Biochemist: The target is gamma-glutamylcyclotransferase from Gammaproteobacteria: MTPNSAPRLALFAYGSLRERKVQRWLFGRAVPATPDSVQGACCRWVDDLDADLFRLTGQRGYPMLWLDANTPTCIDGERLRLSAAGLQRADAYEGDAYRREVVQLRSGHRAWVYVEARRARR

The starting nanobody, numbered sequentially, is: QVQLVESVGGLVQPGDSLRLSCAASGPTEGIRVIAWFRQVPGKEREFVSHILKNGLTNYADSVEGRFTISRDSAKRTVYLQMNTLAPEDTAAYYCAAGSRSGMFSFVPSGYSSWGQGTLVTVSS

In silico complex, binder last:
């Protein structure tokens, strides 16, 4: 059962959730997306040669982001508009290596971002 | 070694319902997710549904609203209730168990134990 239509924060995507192929596979459709960026963040690449990862995303790994107020670095991505069910699927897709935090994006919008679960915000 | 046994499938008409079961035996403590996949001959296995240890469930878009996955932990059994079956649902259905989270809970490579499969045919 889908809850009401109350306003909900967008999800800032910086990895494979940006890909329309992944969205159609995971959510059943491409979702509304708007370019944006998060300031004060670092990102690293995790190599992974899994064949299913490559088939799904075209990539040999995935990015992991953490927040660091001391860095001038910005990470580019997109704000995705997801339903409550869509956000639940995104949580399952990202798994326990990530957690969600709320950030203010450079546009001024507030959004969820998946960050490395074992890394504290600085 | 975890063993998974699916119930017998069947031949049904469009619009019918069918319930599959998957009984797990052996050392199940490491299982974090149980899933159903299906395969049409000549194609790769595709994700149908999974249920995580914490009870959360997810469905492929093509079956959402029609299929329901559930678990009876006392019987170590997972069920797939398939309603409003259509010819496009014809496939071999496989139960699988795994310990990986994230995207790997949606793809076959995240699953280390597999049932033998059961055929579901929806007549056209």
């Amino acid at each position: 059962m889908t809850p009401n239509s109350a306003p909900r924060l967008a999800l800032f995507a910086y990895g494979s959730l940006r890909e329309r192929k992944v969205q159609r596979w995971l959510f059943g459709r491409a979702v509304p997306a708007t370019p944006d960026s998060v300031q004060g963040a670092c990102c690293r690449w995790v190599d992974d040669l899994d064949a299913d990862l490559f088939r799904l995303t075209g990539q040999r790994g995935y990015p992991m982001l953490w927040l660091d107020a001391n860095t001038p670095t910005c990470i580019d991505g997109e704000r995705l508009r997801l339903s409550a069910a869509g956000l639940q699927r995104a949580d399952a897709y990202e798994g326990d290596a990530y957690r969600r935090e709320v950030v203010q994006l450079r546009s001024g919008h507030r959004a969820w971002v998946y960050v490395e679960a074992r890394r504290a915000r600085r | 070694q975890v063993q998974l046994v699916e119930s017998v499938g069947g031949l049904v008409q469009p619009g019918d319902s069918l319930r599959l079961s998957c009984a797990a035996s052996g050392p199940t403590e490491g299982i974090r997710v149980i899933a159903w996949f299906r395969q049409v001959p000549g194609k790769e296995r595709e994700f149908v549904s999974h249920i995580l240890k914490n009870g959360l469930t997810n469905y492929a878009d093509s079956v959402e609203g029609r299929f329901t996955i559930s678990r009876d932990s006392a019987k170590r059994t997972v069920y797939l209730q398939m309603n409003t079956l259509a010819p496009e649902d014809t496939a071999a259905y496989y139960c699988a168990a795994g310990s990986r989270s994230g995207m790997f809970s949606f793809v076959p490579s995240g699953y280390s134990s597999w049932g033998q499969g059961t055929l579901v045919t929806v007549s056209s």

Structural biologist: Every structure and binding outcome here is computed from models, not measured.

Biochemist: Would Ser101→His with Ser109→Lys in the binder's CDR3 weaken or strengthen binding?

Structural biologist: Weaken it, the models suggest, so the starting sequence remains the working design. Ser101 hydrogen-bonds to target Asp96, and Ser109 to target Asp50 and Asp52. The variant has no reliable pose, but small hydroxyls may suit these carboxylates better than bulkier side chains.

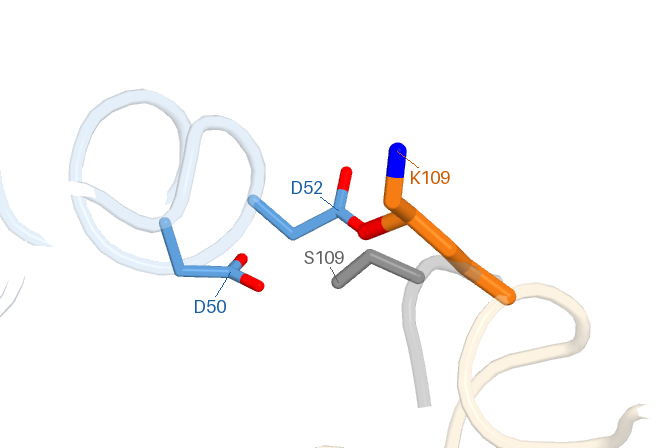
Binder Ser109→Lys near target Asp50 and Asp52, with the old side chain gray, the new orange and target residues blue. Only one of the repeated predictions is pictured each time, with dashes for its possible hydrogen bonds; the text goes by what most predictions agree on, which may be fewer bonds.

Biochemist: Is Asn58→Phe in CDR2 with Phe104→Tyr in CDR3 favourable?

Structural biologist: Highly favourable in the predictions, and both carry forward. Asn58 only grazes the target, whereas phenylalanine packs against target Leu26 and Arg89. Tyr104 keeps the contact with target Asp50, adds Leu53 and hydrogen-bonds to Asp48. Added burial and the new hydroxyl could both contribute.

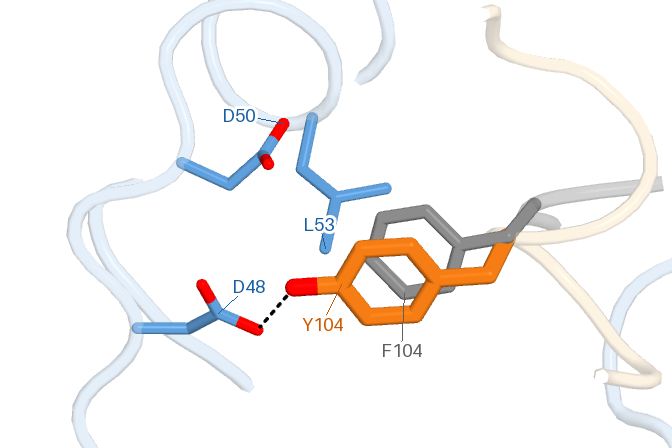
Binder Phe104→Tyr with target Asp48, Asp50 and Leu53.

Biochemist: Is Gly102→Asp with Tyr104→Ser, both in CDR3, expected to increase affinity?

Structural biologist: No, a large decrease is expected, so neither stays. Serine loses the bond to target Asp48 and most of the ring's packing. Asp102, like glycine, merely brushes target residues 92 to 95, and may be unwelcome near acidic Glu94.

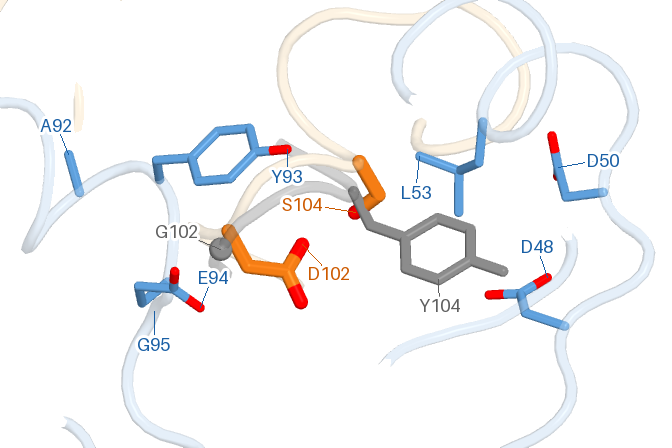
Binder Gly102→Asp and Tyr104→Ser with target Asp48, Asp50, Leu53 and Ala92 through Gly95.

Biochemist: Does Val33→Ala in CDR1 give the target a stronger partner?

Structural biologist: Yes, a stronger predicted partner, and we keep it. Neither residue makes lasting target contact, so the effect is presumably indirect. Neighbouring Arg32 trades its salt bridge with target Asp96 for a hydrogen bond to Ala92's backbone, and binder Thr57 gains a backbone bond to target Arg89.

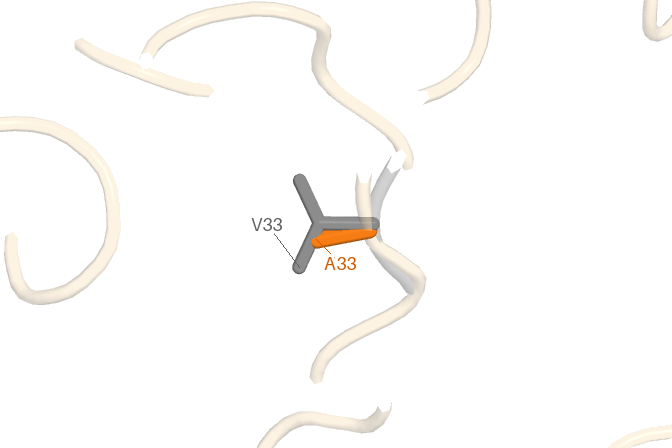
Binder Val33→Ala, with the old binder laid onto the new pose and no target residue close enough to draw.

Biochemist: Would Arg32→Leu with Thr57→Glu, in the binder's CDR1 and CDR2, bind more weakly or more strongly?

Structural biologist: More weakly, by prediction, so both are dropped. The bonds to target Ala92 and Arg89 disappear, and neither replacement holds a contact. Leucine has no side-chain donor to replace arginine's, which may explain part of the loss.

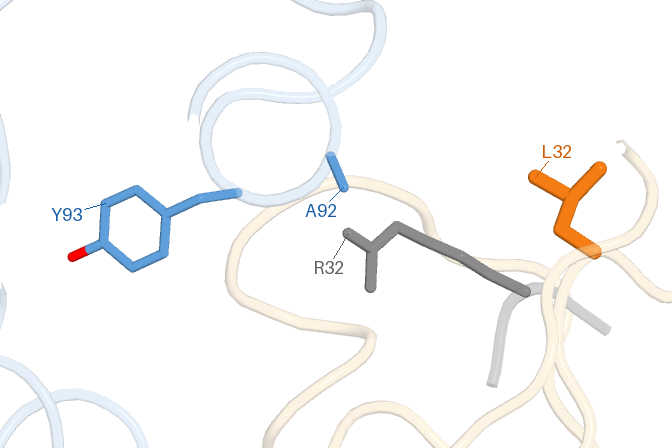
Binder Arg32→Leu near target Ala92 and Tyr93.

Biochemist: Is Phe58→Tyr with Val107→Trp in CDR3 a favourable change?

Structural biologist: No, it is predicted to be strongly unfavourable, and we discard it. Tyr58 leaves target Leu26 and Arg89 for Gln88 and Ala92. Valine rests on target Asp52, while tryptophan also reaches Trp25, Leu53 and Leu56. The pose shifts, so the extra bulk may disturb the wider fit.

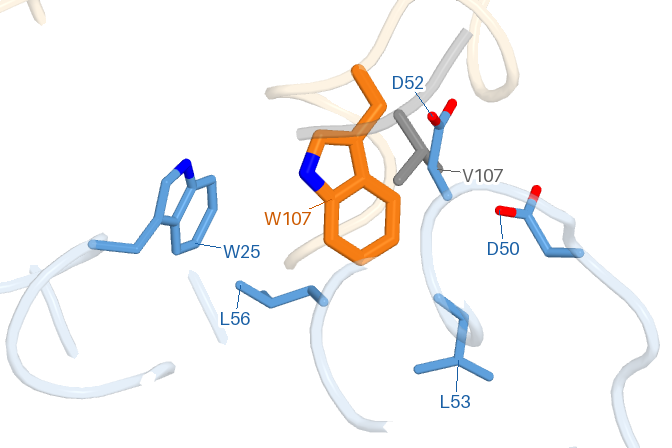
Binder Val107→Trp with target Trp25, Asp50, Asp52, Leu53 and Leu56.

Biochemist: Should Arg32→Lys with Gly102→Val raise affinity?

Structural biologist: No, a steep fall is expected, and the working design stands. Arg32 bonds to target Ala92, and Gly102 now bonds backbone to backbone with target Tyr93. No dependable pose emerges for the variant, though a branched side chain could obstruct so close an approach.

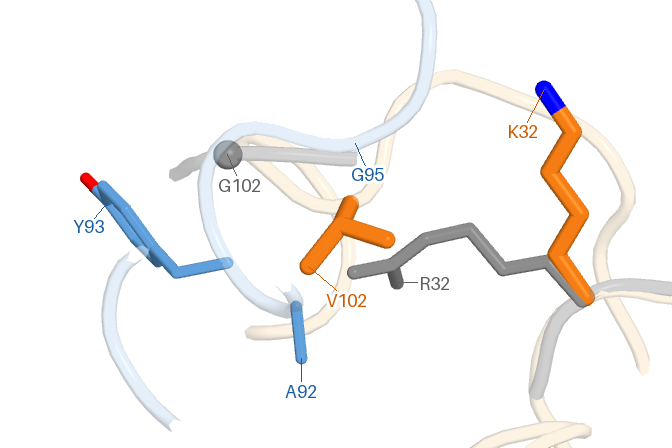
Binder Gly102→Val and Arg32→Lys laid onto the earlier pose, with target Ala92, Tyr93 and Gly95.

Biochemist: Does Ser101→Thr with Gly102→Ala make a stronger partner?

Structural biologist: No, a much weaker one in the models, so neither is kept. Ser101's hydrogen bond to the backbone of target Glu94 goes, as does Gly102's to Tyr93. Each mutation adds just a methyl group, suggesting this stretch has little room or needs glycine's flexibility.

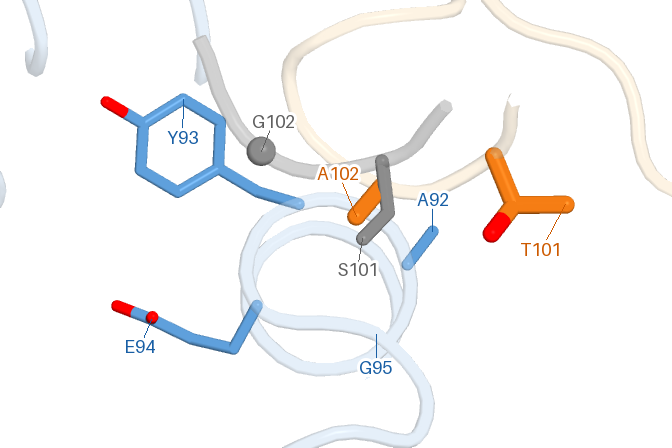
Binder Gly102→Ala and Ser101→Thr beside target Ala92 through Gly95.

Biochemist: Would Gly102→Val with Phe106→Val in CDR3 weaken or strengthen binding?

Structural biologist: The prediction is far weaker binding, and both are set aside. Phe106 lies against target Trp25 and Tyr93, an aromatic surface that valine probably cannot cover. The backbone bond at 102 is also at risk, but the variant's placement is too uncertain to tell.

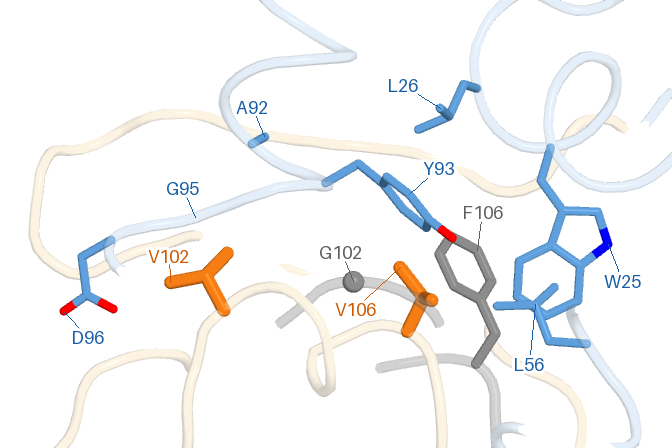
Binder Phe106→Val and Gly102→Val with target Trp25, Leu26, Leu56, Ala92, Tyr93, Gly95 and Asp96.

Biochemist: Is Thr57→Asp in the binder favourable?

Structural biologist: It is predicted to be neutral, so threonine stays. Both residues bond to target Arg89 through their own backbone, which may be why the side chain matters little here. Negative charge alone therefore seems unlikely to explain the earlier loss involving Glu57.

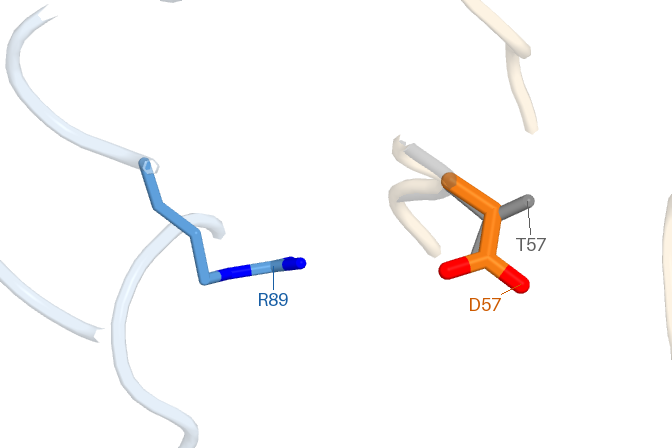
Binder Thr57→Asp beside target Arg89.

Biochemist: Is Pro108→Ile in CDR3 expected to increase affinity?

Structural biologist: No, a large decrease is expected, and proline remains. Either residue only skims target Asp52, so direct contact doesn't explain it. Proline's ring may hold the loop in shape. Without it, distant contacts change: binder Glu44 and Asp61 lose target Arg55 and Arg24, respectively.

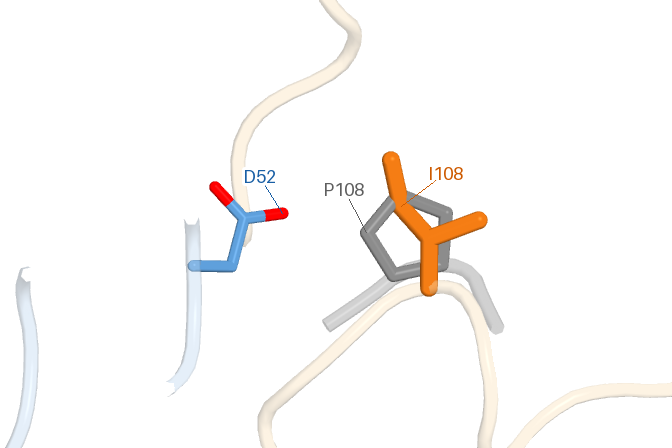
Binder Pro108→Ile near target Asp52, with the old binder laid onto the new pose.

Biochemist: Does Met103→Ile with Ser105→Ala in CDR3 give a stronger partner?

Structural biologist: Yes, according to the models, and both join the working design. Methionine touches target Ser16, Val22, Leu53, Leu56 and Thr57. Isoleucine packs against target Trp25 and Leu56 and keeps the backbone bond to Tyr93. A compact, less flexible hydrophobe may fit better, but Ala105 could also contribute, although like serine it holds no target contact.

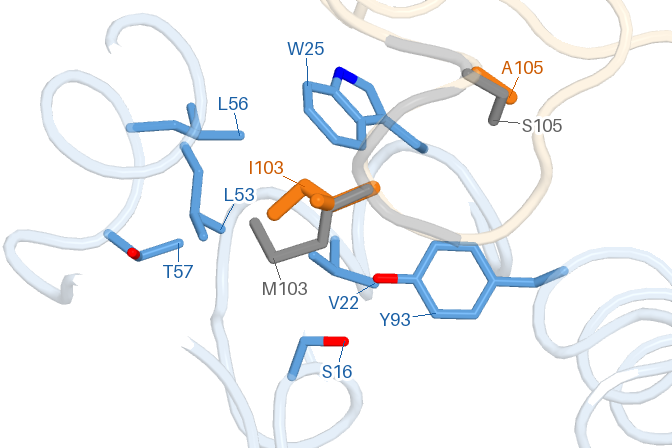
Binder Met103→Ile and Ser105→Ala with target Ser16, Val22, Trp25, Leu53, Leu56, Thr57 and Tyr93.

Biochemist: Would Phe58→Met with Gly102→Phe bind more weakly or more strongly?

Structural biologist: Much more weakly, by prediction, so we keep neither. Methionine preserves the packing on target Leu26 and Arg89. Phe102 retains the backbone bond and adds packing on target Ser16, Tyr62 and Tyr93. These contacts don't account for the drop, though strain in the loop might.

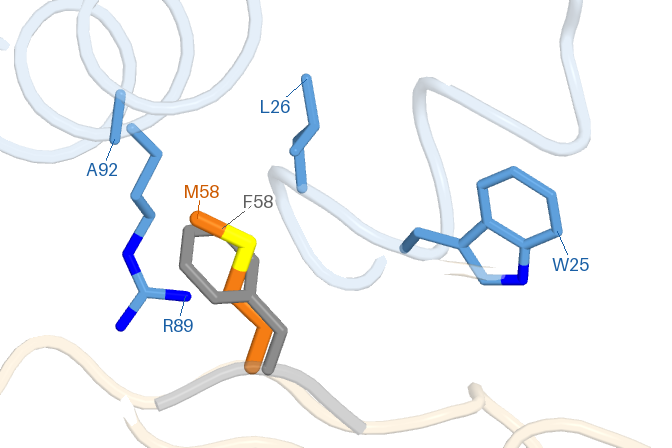
Binder Phe58→Met with target Trp25, Leu26, Arg89 and Ala92.

Biochemist: Is Gly102→Phe with Ile103→Leu favourable?

Structural biologist: No, it is predicted to be very unfavourable, and both are dropped. The original residues each bond to target Tyr93, while the variant yields no trustworthy pose. Losing glycine is again a suspect, so leucine cannot be judged separately.

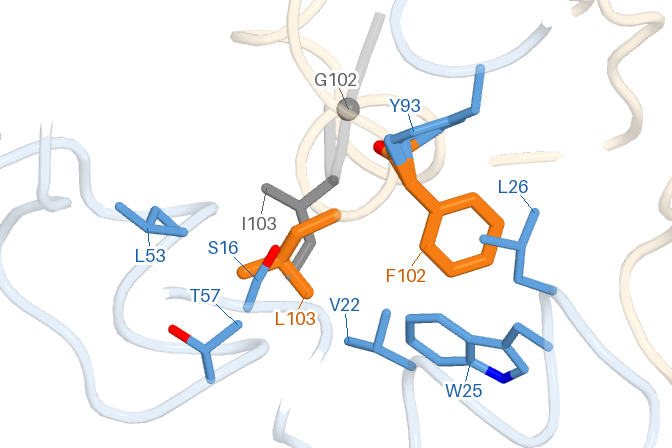
Binder Ile103→Leu and Gly102→Phe with target Ser16, Val22, Trp25, Leu26, Leu53, Thr57 and Tyr93.

Biochemist: Should Leu56→Ile with Thr57→Asp, in the binder's CDR2, increase affinity?

Structural biologist: No real change is expected, so the working design stands. Packing at binder position 56 moves from target Gln88 to Ala92, plausibly an even trade, and Asp57 again keeps the backbone bond to target Arg89.

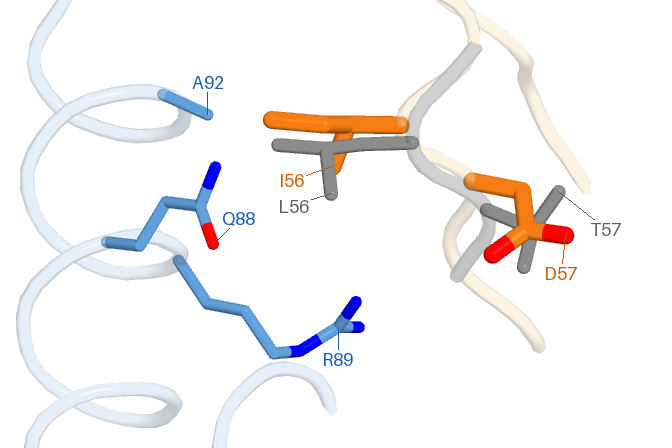
Binder Leu56→Ile and Thr57→Asp with target Gln88, Arg89 and Ala92.

Biochemist: Does Tyr104→Asp with Val107→Phe give the target a stronger partner?

Structural biologist: No, a far weaker predicted one, which we discard. There is no credible pose to inspect. Aspartate replaces a ring lying against target Asp48, Asp50 and Leu53, inviting charge repulsion, while phenylalanine may crowd valine's spot beside target Asp52.

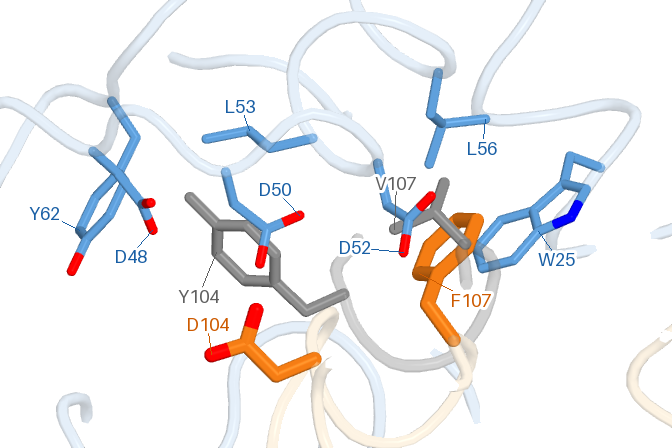
Binder Tyr104→Asp and Val107→Phe with target Trp25, Asp48, Asp50, Asp52, Leu53, Leu56 and Tyr62.

Biochemist: Which design is best overall?

Structural biologist: The one from step 12, carrying Val33→Ala, Asn58→Phe, Met103→Ile, Phe104→Tyr and Ser105→Ala. It has a confidently modelled interface and is predicted to bind far better than the start: QVQLVESVGGLVQPGDSLRLSCAASGPTEGIRAIAWFRQVPGKEREFVSHILKNGLTFYADSVEGRFTISRDSAKRTVYLQMNTLAPEDTAAYYCAAGSRSGIYAFVPSGYSSWGQGTLVTVSS

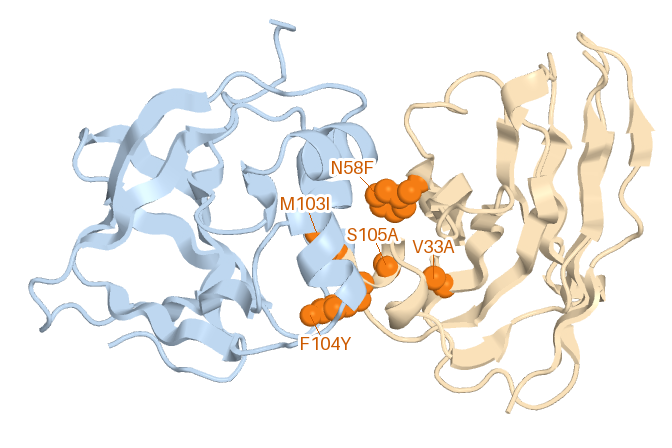
The final complex, with the target pale blue, the binder pale orange and side chains that differ from the start as orange spheres.

Biochemist: What does this target want from a binder?

Structural biologist: The predictions favour hydrophobic side chains against its helices: binder Phe58 on target Leu26 and Arg89, Ile103 on Trp25 and Leu56, and Phe106 on Trp25 and Tyr93. Its acidic patch suits hydroxyls, with binder Tyr104 bonding to Asp48 and Ser109 to Asp50 and Asp52. Binder Arg32 donates a hydrogen bond to the backbone of target Ala92, while the backbones of Gly102 and Ile103 engage target Tyr93.

Shape appears to matter too: the models prefer alanine to valine at binder position 33 and proline to isoleucine at 108, whereas 56 and 57 tolerate modest swaps. They argue against replacing Gly102, losing the ring at 104 or putting an aromatic at 107, although each of those changes comes paired with another mutation. Extra contacts alone do not make a better predicted binder.